A proline in a surface loop of acylphosphatase, the target, sits among the aromatic side chains of a designed nanobody. Beside it, a target helix presents a tyrosine and a pair of methionines. Nothing here has been assayed: every structure and every effect on binding is a model's prediction.

Target sequence: MEKLRMNVQGRVQGVGFRYMTKMVADQLGVTGSVRNEDDGSVSITAIAPEDIMETFIKKIKDSPSPAGRVTYVDIQEDPLLEETEQFKVIQ

Starting nanobody: QWQLVESGGGLVQAGGSLRLSCTASGFISSLDFIGWYRQTAGNEREWVAFILRDGTLLYADSVKGRFTISRDNAKNTVYLQMNSLKPEDTAVYYCAAYRVSESGPSWGQGTPVTVSS

Here is the predicted structure of the unmutated complex.
Amino acid sequence: MEKLRMNVQGRVQGVGFRYMTKMVADQLGVTGSVRNEDDGSVSITAIAPEDIMETFIKKIKDSPSPAGRVTYVDIQEDPLLEETEQFKVIQ
Amino acid sequence: QWQLVESGGGLVQAGGSLRLSCTASGFISSLDFIGWYRQTAGNEREWVAFILRDGTLLYADSVKGRFTISRDNAKNTVYLQMNSLKPEDTAVYYCAAYRVSESGPSWGQGTPVTVSS
Repeated sequence: MEKLRMNVQGRVQGVGFRYMTKMVADQLGVTGSVRNEDDGSVSITAIAPEDIMETFIKKIKDSPSPAGRVTYVDIQEDPLLEETEQFKVIQ
Repeated sequence: QWQLVESGGGLVQAGGSLRLSCTASGFISSLDFIGWYRQTAGNEREWVAFILRDGTLLYADSVKGRFTISRDNAKNTVYLQMNSLKPEDTAVYYCAAYRVSESGPSWGQGTPVTVSS
């Protein structure tokens, strides 16, 4: 299981990005969370097997939202992430 | 790619109602989401309402309580019932559809809605 934090920059707020990220995560079996940040970016925590995680990252970079556009993704391992049973949108 | 055809747009007085329709070329029950975005002149598209595969309905804060999204799987059609329309709702409304297995979402051609004061 890989445990990652991601910070996603671009046109990612006000375009349904968080909800589409949850949709992708649920379809792939990724657990974790997604939230808007005050600086206009979106933060994601993700827990999944390596092959599923690779697919998830690709989907995020391509923007799961039709109106969104991702310009940069910072990815950091975080082994301290607590395992969860679902992927949550944090308001 | 999915073909999506919107209809139902037009001119309406503030406080009035319109119902938009989006008919898809394939079974909408197989989509991971289908829903509506809108775009005003000079601005980027913004989300309005979605239906997710599990039936979850999502609305932007600006339309909650006024708009209702629904679907009819037998007709491969998604509806947006727009009530209590405001001049700020004036936009081109786009249907959008997505499956995780595809490289990107599909868009309809757009249907213009004008709300006069």

Numbering is sequential along each chain and follows no antibody scheme. The starting nanobody serves as the current lead until a mutant improves on it.

## Mutant 1: A96I

Engineered into the current lead, the A96I mutation is predicted to preserve binding to the target. In CDR3, A96 only grazes target P66, and the larger isoleucine does no more. The pose shifts, and the binder's framework Y37 loses its packing on P66. Alanine stays.

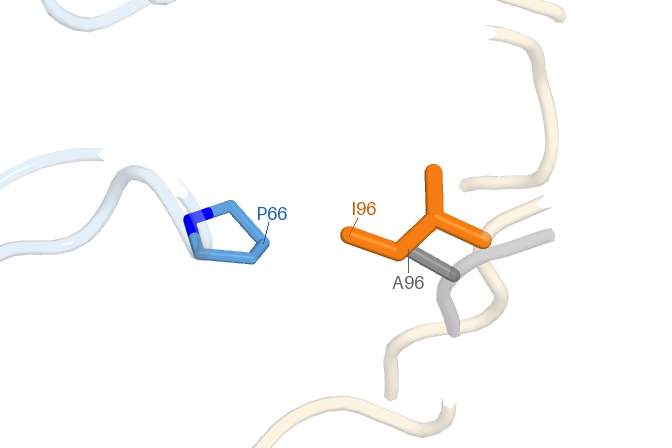
A96I, with the old side chain in gray, the new one in orange and target P66 in blue. These views use one predicted model apiece and draw its polar contacts as dashes; some don't hold up in repeat predictions, and the text doesn't count them.

## Mutant 2: F33N+L58I+Y98G

F33N+L58I+Y98G is predicted to be detrimental to binding relative to the current lead. In the lead, F33 of CDR1 lies against target M20 and P66, L58 of CDR2 against target Y19, and Y98 of CDR3 against target M23. The mutant has no reliable pose. Losing two aromatic rings may cost nonpolar packing, but no single mutation can be blamed.

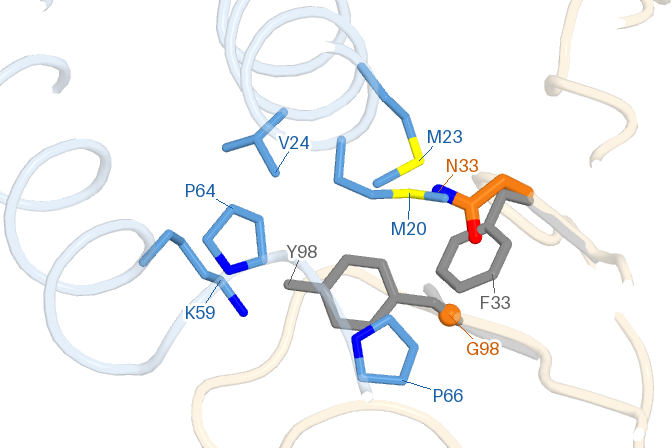
F33N and Y98G laid onto the lead's pose, near target M20, M23 and P66.

## Mutant 3: D32N+L58F+P105L

Per the model, D32N+L58F+P105L probably lowers affinity for the target. D32 in CDR1 touches target M23 and hydrogen-bonds to Q27, while binder L58 meets target Y19 and P105 in CDR3 meets target P66. The mutant cannot be placed with confidence, so the effects of removing a charge and enlarging two side chains remain entangled.

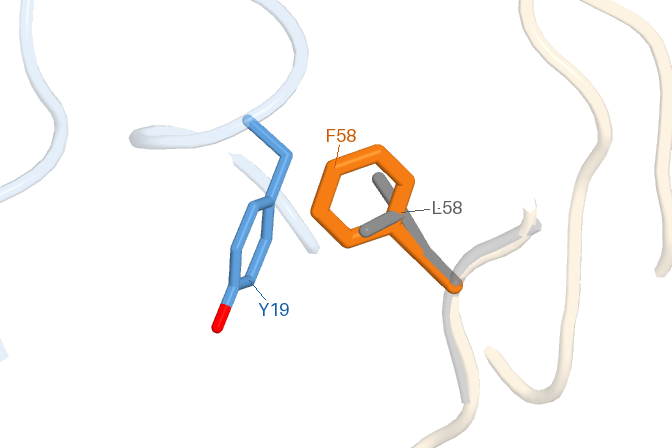
L58F laid onto the lead's pose, beside target Y19.

## Mutant 4: L58K

Built into the current lead, L58K is expected to leave binding about the same. Lysine rests on target Y19 as leucine does, presumably through its hydrocarbon stem. Binder E44 gains a salt bridge to target R69, and binder F50 and Y98 reach target Y19 and M20, respectively. These additions bring no clear advantage, and leucine stays.

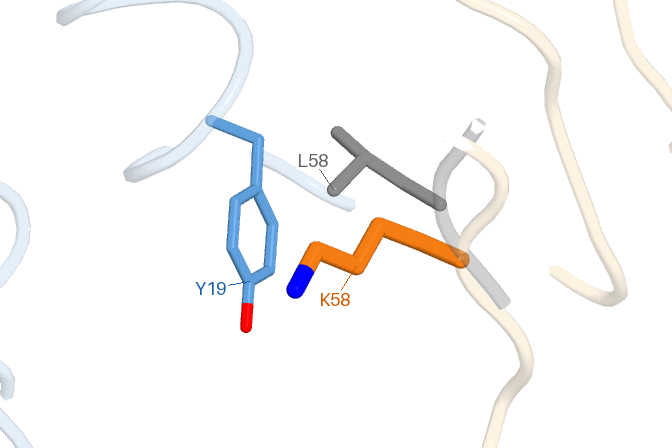
L58K beside target Y19.

## Mutant 5: F33W

Relative to the current lead, F33W is modelled as detrimental to binding. The phenylalanine spans target M20 and P66, linking helix and loop, whereas the tryptophan mutant yields no trustworthy pose. The larger ring may be hard to accommodate among its present neighbours.

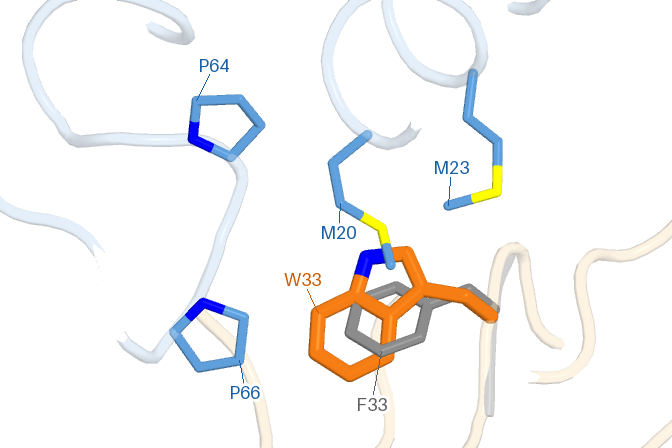
F33W with target M20, M23, P64 and P66.

## Mutant 6: Y98Q

According to the model, Y98Q probably reduces affinity. The tyrosine ring leans on target M23, and glutamine offers a flexible, polar chain in its place. With the mutant's pose uncertain, the contacts cannot establish the cause.

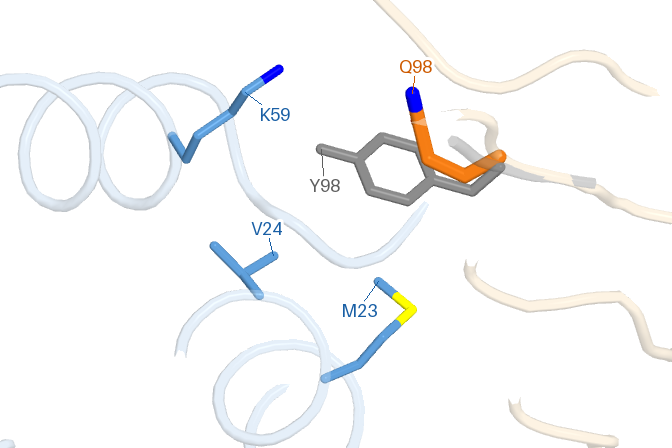
Y98Q laid onto the lead's pose, near target M23, V24 and K59.

## Mutant 7: V100M

Introduced into the current lead, V100M is predicted to loosen binding. V100 in CDR3 nestles against target V24 and Q27, and its backbone hydrogen-bonds to target K59. A long methionine may fit here less well than a compact valine, though there is no dependable pose to confirm it. The starting nanobody remains the lead.

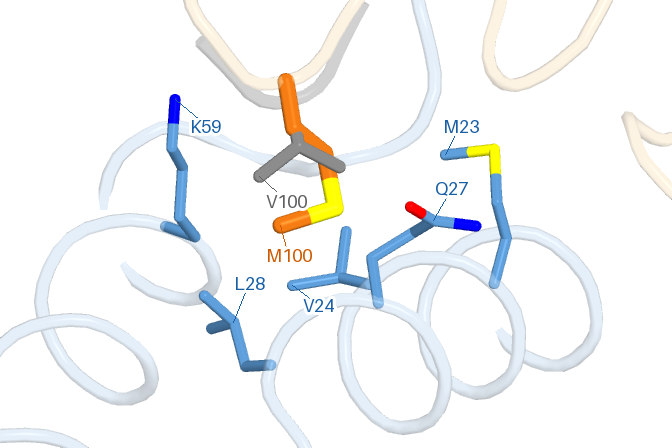
V100M laid onto the lead's pose, near target V24, Q27 and K59.

## Mutant 8: L52F+L58V+P105A

L52F+L58V+P105A is predicted to be strongly beneficial for binding relative to the current lead. L52 in CDR2 makes no consistent contact, but F52 lies across target Y19, M20 and M23. The smaller V58 and A105 maintain the contacts with target Y19 and P66, respectively. Binder V100 gains target M23, while binder F33 lets go of P66.

An aromatic ring suits a patch of tyrosine and methionine, which makes F52 a plausible source of the gain, although this mutant does not isolate it. All three mutations are carried forward.

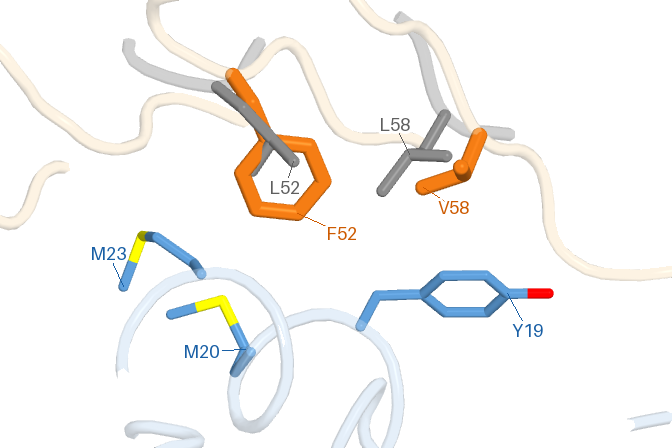
L52F and L58V with target Y19, M20 and M23.

## Mutant 9: F33W

Per the model, F33W probably boosts the current lead's affinity. In this lead F33 touches target M20 and M23; tryptophan holds both and also reaches P66. Binder F50 loses target G16, and binder V100 loses target M23 and V24.

The same mutation is unfavourable in the starting nanobody, so the intervening changes may have given the larger ring room to bridge helix and loop. A mutation's value depends on its background. W33 joins the lead.

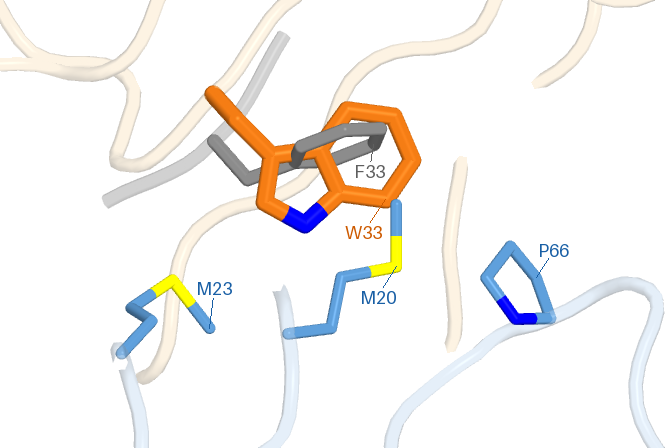
F33W with target M20, M23 and P66.

## Mutant 10: A105W

Engineered into the current lead, A105W is predicted to loosen binding greatly. Alanine touches only target P66, while tryptophan spreads over P64, S65 and P66. Wider contact need not mean better fit, and the bulky ring may crowd this loop.

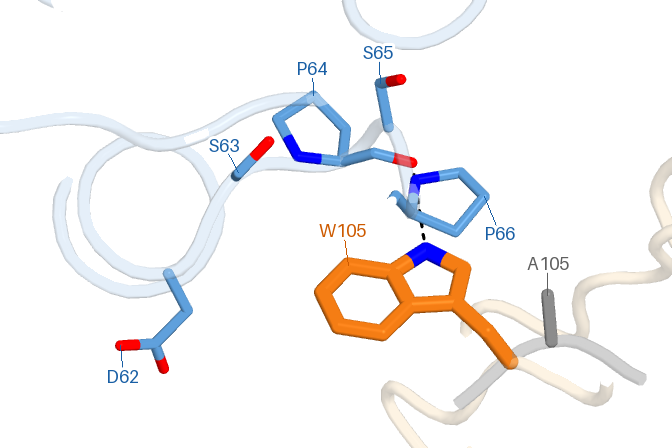
A105W beside the target stretch from D62 to P66.

## Mutant 11: A105D

Compared with the current lead, A105D is expected to be highly detrimental to binding. Aspartate still meets target P66, but proline offers its charge no partner. The likely cost is stripping water from a carboxylate without compensation. A105 stays.

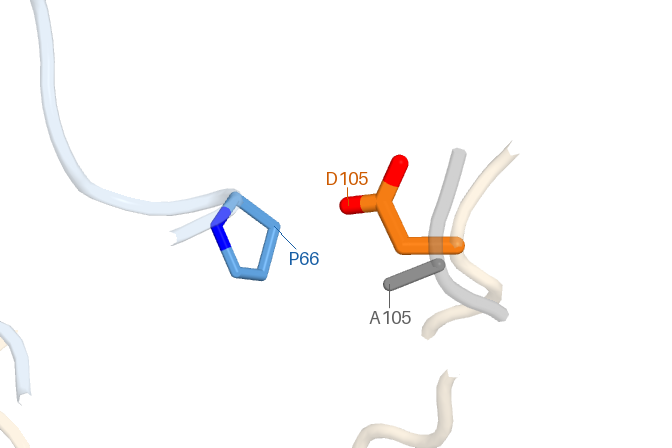
A105D beside target P66.

## Mutant 12: Y98F

The model suggests that Y98F lowers affinity. Both rings rest on target M23, and they differ only by a hydroxyl that makes no evident hydrogen bond to the target. The contacts do not explain this loss.

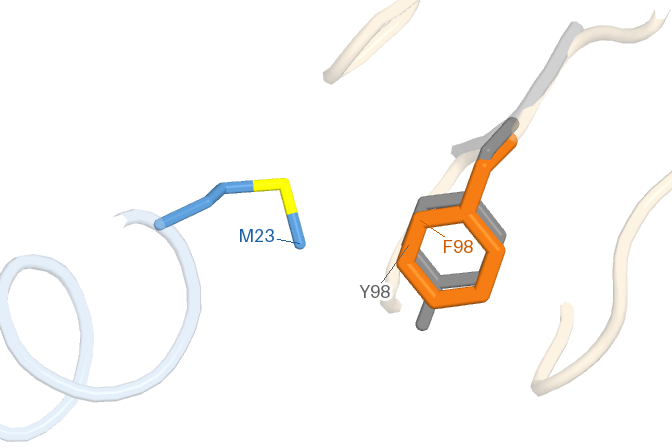
Y98F beside target M23.

## Mutant 13: F52R

Placed in the current lead, F52R is predicted to weaken binding sharply. F52 here covers target Y19 and M23, and the arginine mutant has no convincing pose. A flexible, charged side chain is probably a poor substitute on this largely nonpolar patch.

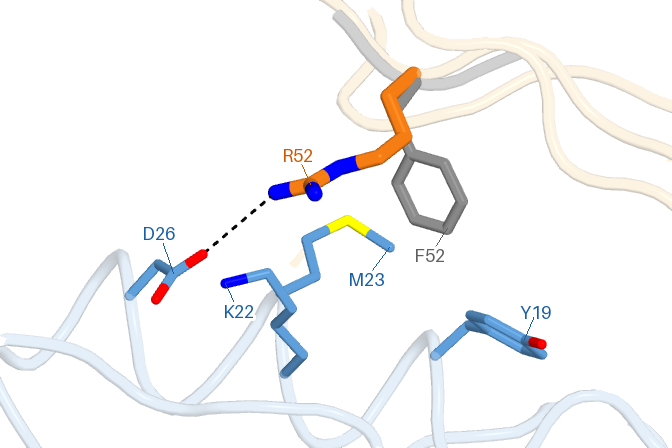
F52R with target Y19, K22, M23 and D26.

## Mutant 14: F50Y+F52Y+Y98D

Relative to the current lead, F50Y+F52Y+Y98D is modelled as severely detrimental to binding. In the lead, F50 of CDR2 contacts target M20, F52 contacts target Y19 and M23, and Y98 also meets M23. Each mutation adds polarity against this helix face, which may explain the loss, but the pose is unresolved and their shares cannot be separated.

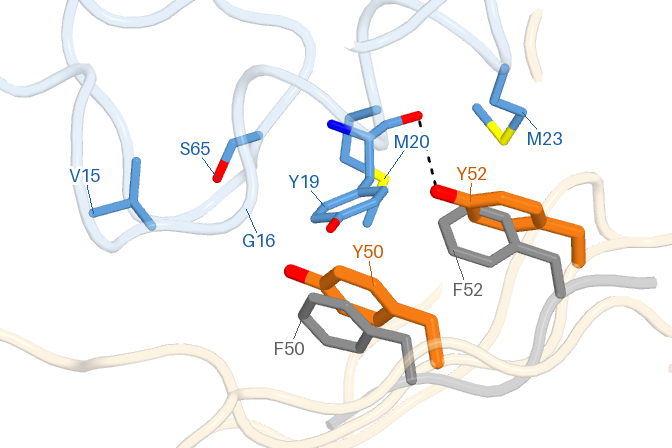
F50Y and F52Y near target G16, Y19, M20 and M23.

## Mutant 15: F52L

Per the model, F52L probably lowers affinity by a wide margin. Leucine retains target M23 but loses Y19. Binder Y98 also leaves M23, and new contacts from binder Y37 to target M20 and from binder V100 to target V24 and Q27 do not compensate. This reversion isolates position 52 and supports the inference that phenylalanine contributes much to the gain in mutant 8.

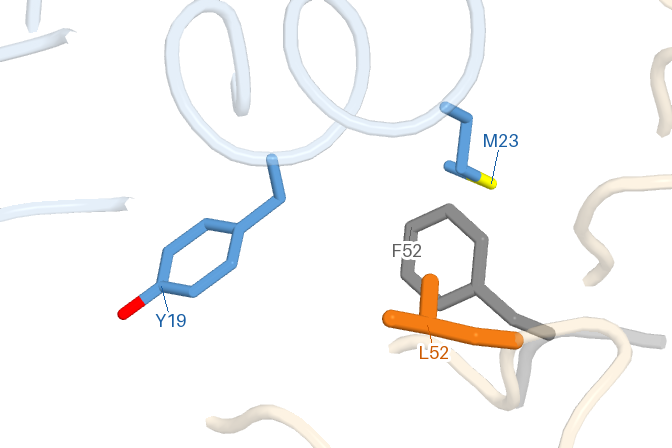
F52L with target Y19 and M23.

## Mutant 16: F52Y

Built into the current lead, F52Y is expected to loosen binding drastically. Tyrosine stays on target M23 but trades packing against target Y19 for a hydrogen bond to its backbone. Together with the arginine and leucine results, this suggests that the site rewards a nonpolar ring lying against Y19. F52 stays.

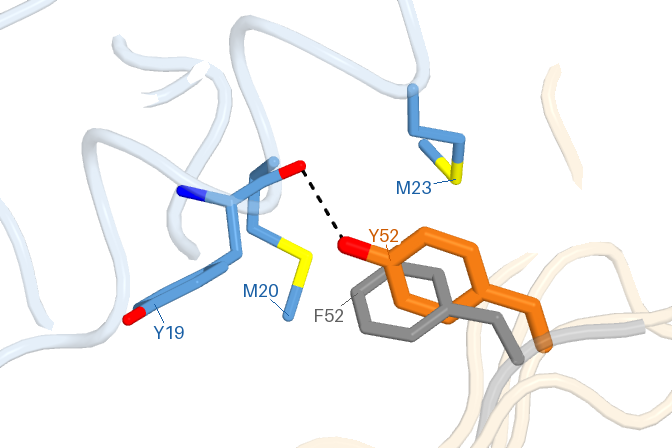
F52Y with target Y19, M20 and M23.

## Mutant 17: Y98T

Y98T is predicted to be beneficial for binding relative to the current lead. Threonine gives up the tyrosine's contact with target M23 and makes no lasting contact of its own, while binder F50 regains target G16. The benefit may be indirect, perhaps because a β-branched residue shapes CDR3 in a way that glutamine and phenylalanine do not. The contacts leave this open, and T98 is carried forward.

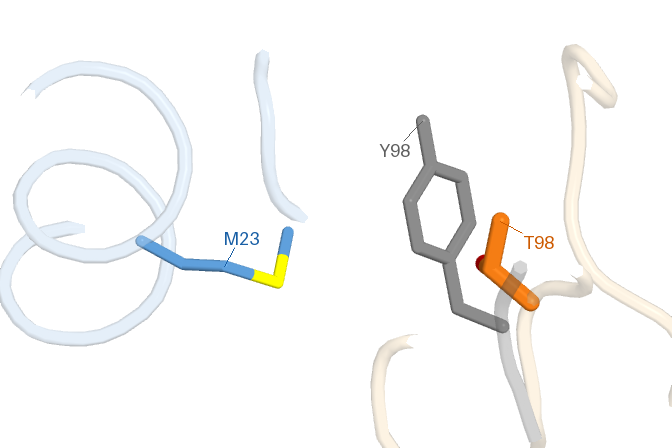
Y98T beside target M23.

## What the target favours

The best design is the starting nanobody with F33W+L52F+L58V+Y98T+P105A. It is predicted to bind far better than the start, and its interface is modelled with confidence.

Final nanobody: QWQLVESGGGLVQAGGSLRLSCTASGFISSLDWIGWYRQTAGNEREWVAFIFRDGTLVYADSVKGRFTISRDNAKNTVYLQMNSLKPEDTAVYYCAATRVSESGASWGQGTPVTVSS

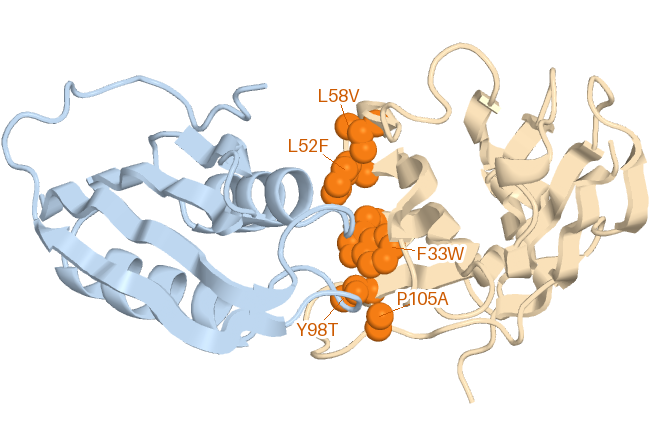
The final complex, with the target in pale blue, the binder in pale orange and the side chains that differ from the start as orange spheres.

The predictions favour aromatic cover for the target's helix face of Y19, M20 and M23. Phenylalanine at binder position 52 is the clearest preference, with F50 alongside on M20. Tryptophan at 33 bridges to target P66, but helps only in the background carrying F52, V58 and A105. Position 58 is more permissive, meeting target Y19 with leucine, lysine or valine, while a small, uncharged residue at 105 suits P66.

Unchanged residues complete the modelled interface. Binder D32 hydrogen-bonds to target Q27, and Y37 to target S65 and the V15 backbone. Framework W47 covers target G14 to G16 and Y19, W107 rests on target P66, and E44 forms salt bridges with target R11 and R69.

The predictions argue against charge, a hydroxyl or loss of the ring at binder position 52, against bulk or negative charge at 105 and, in the starting background, against methionine at 100. At 98 they favour threonine over either aromatic ring tried, even though it makes no steady contact with the target.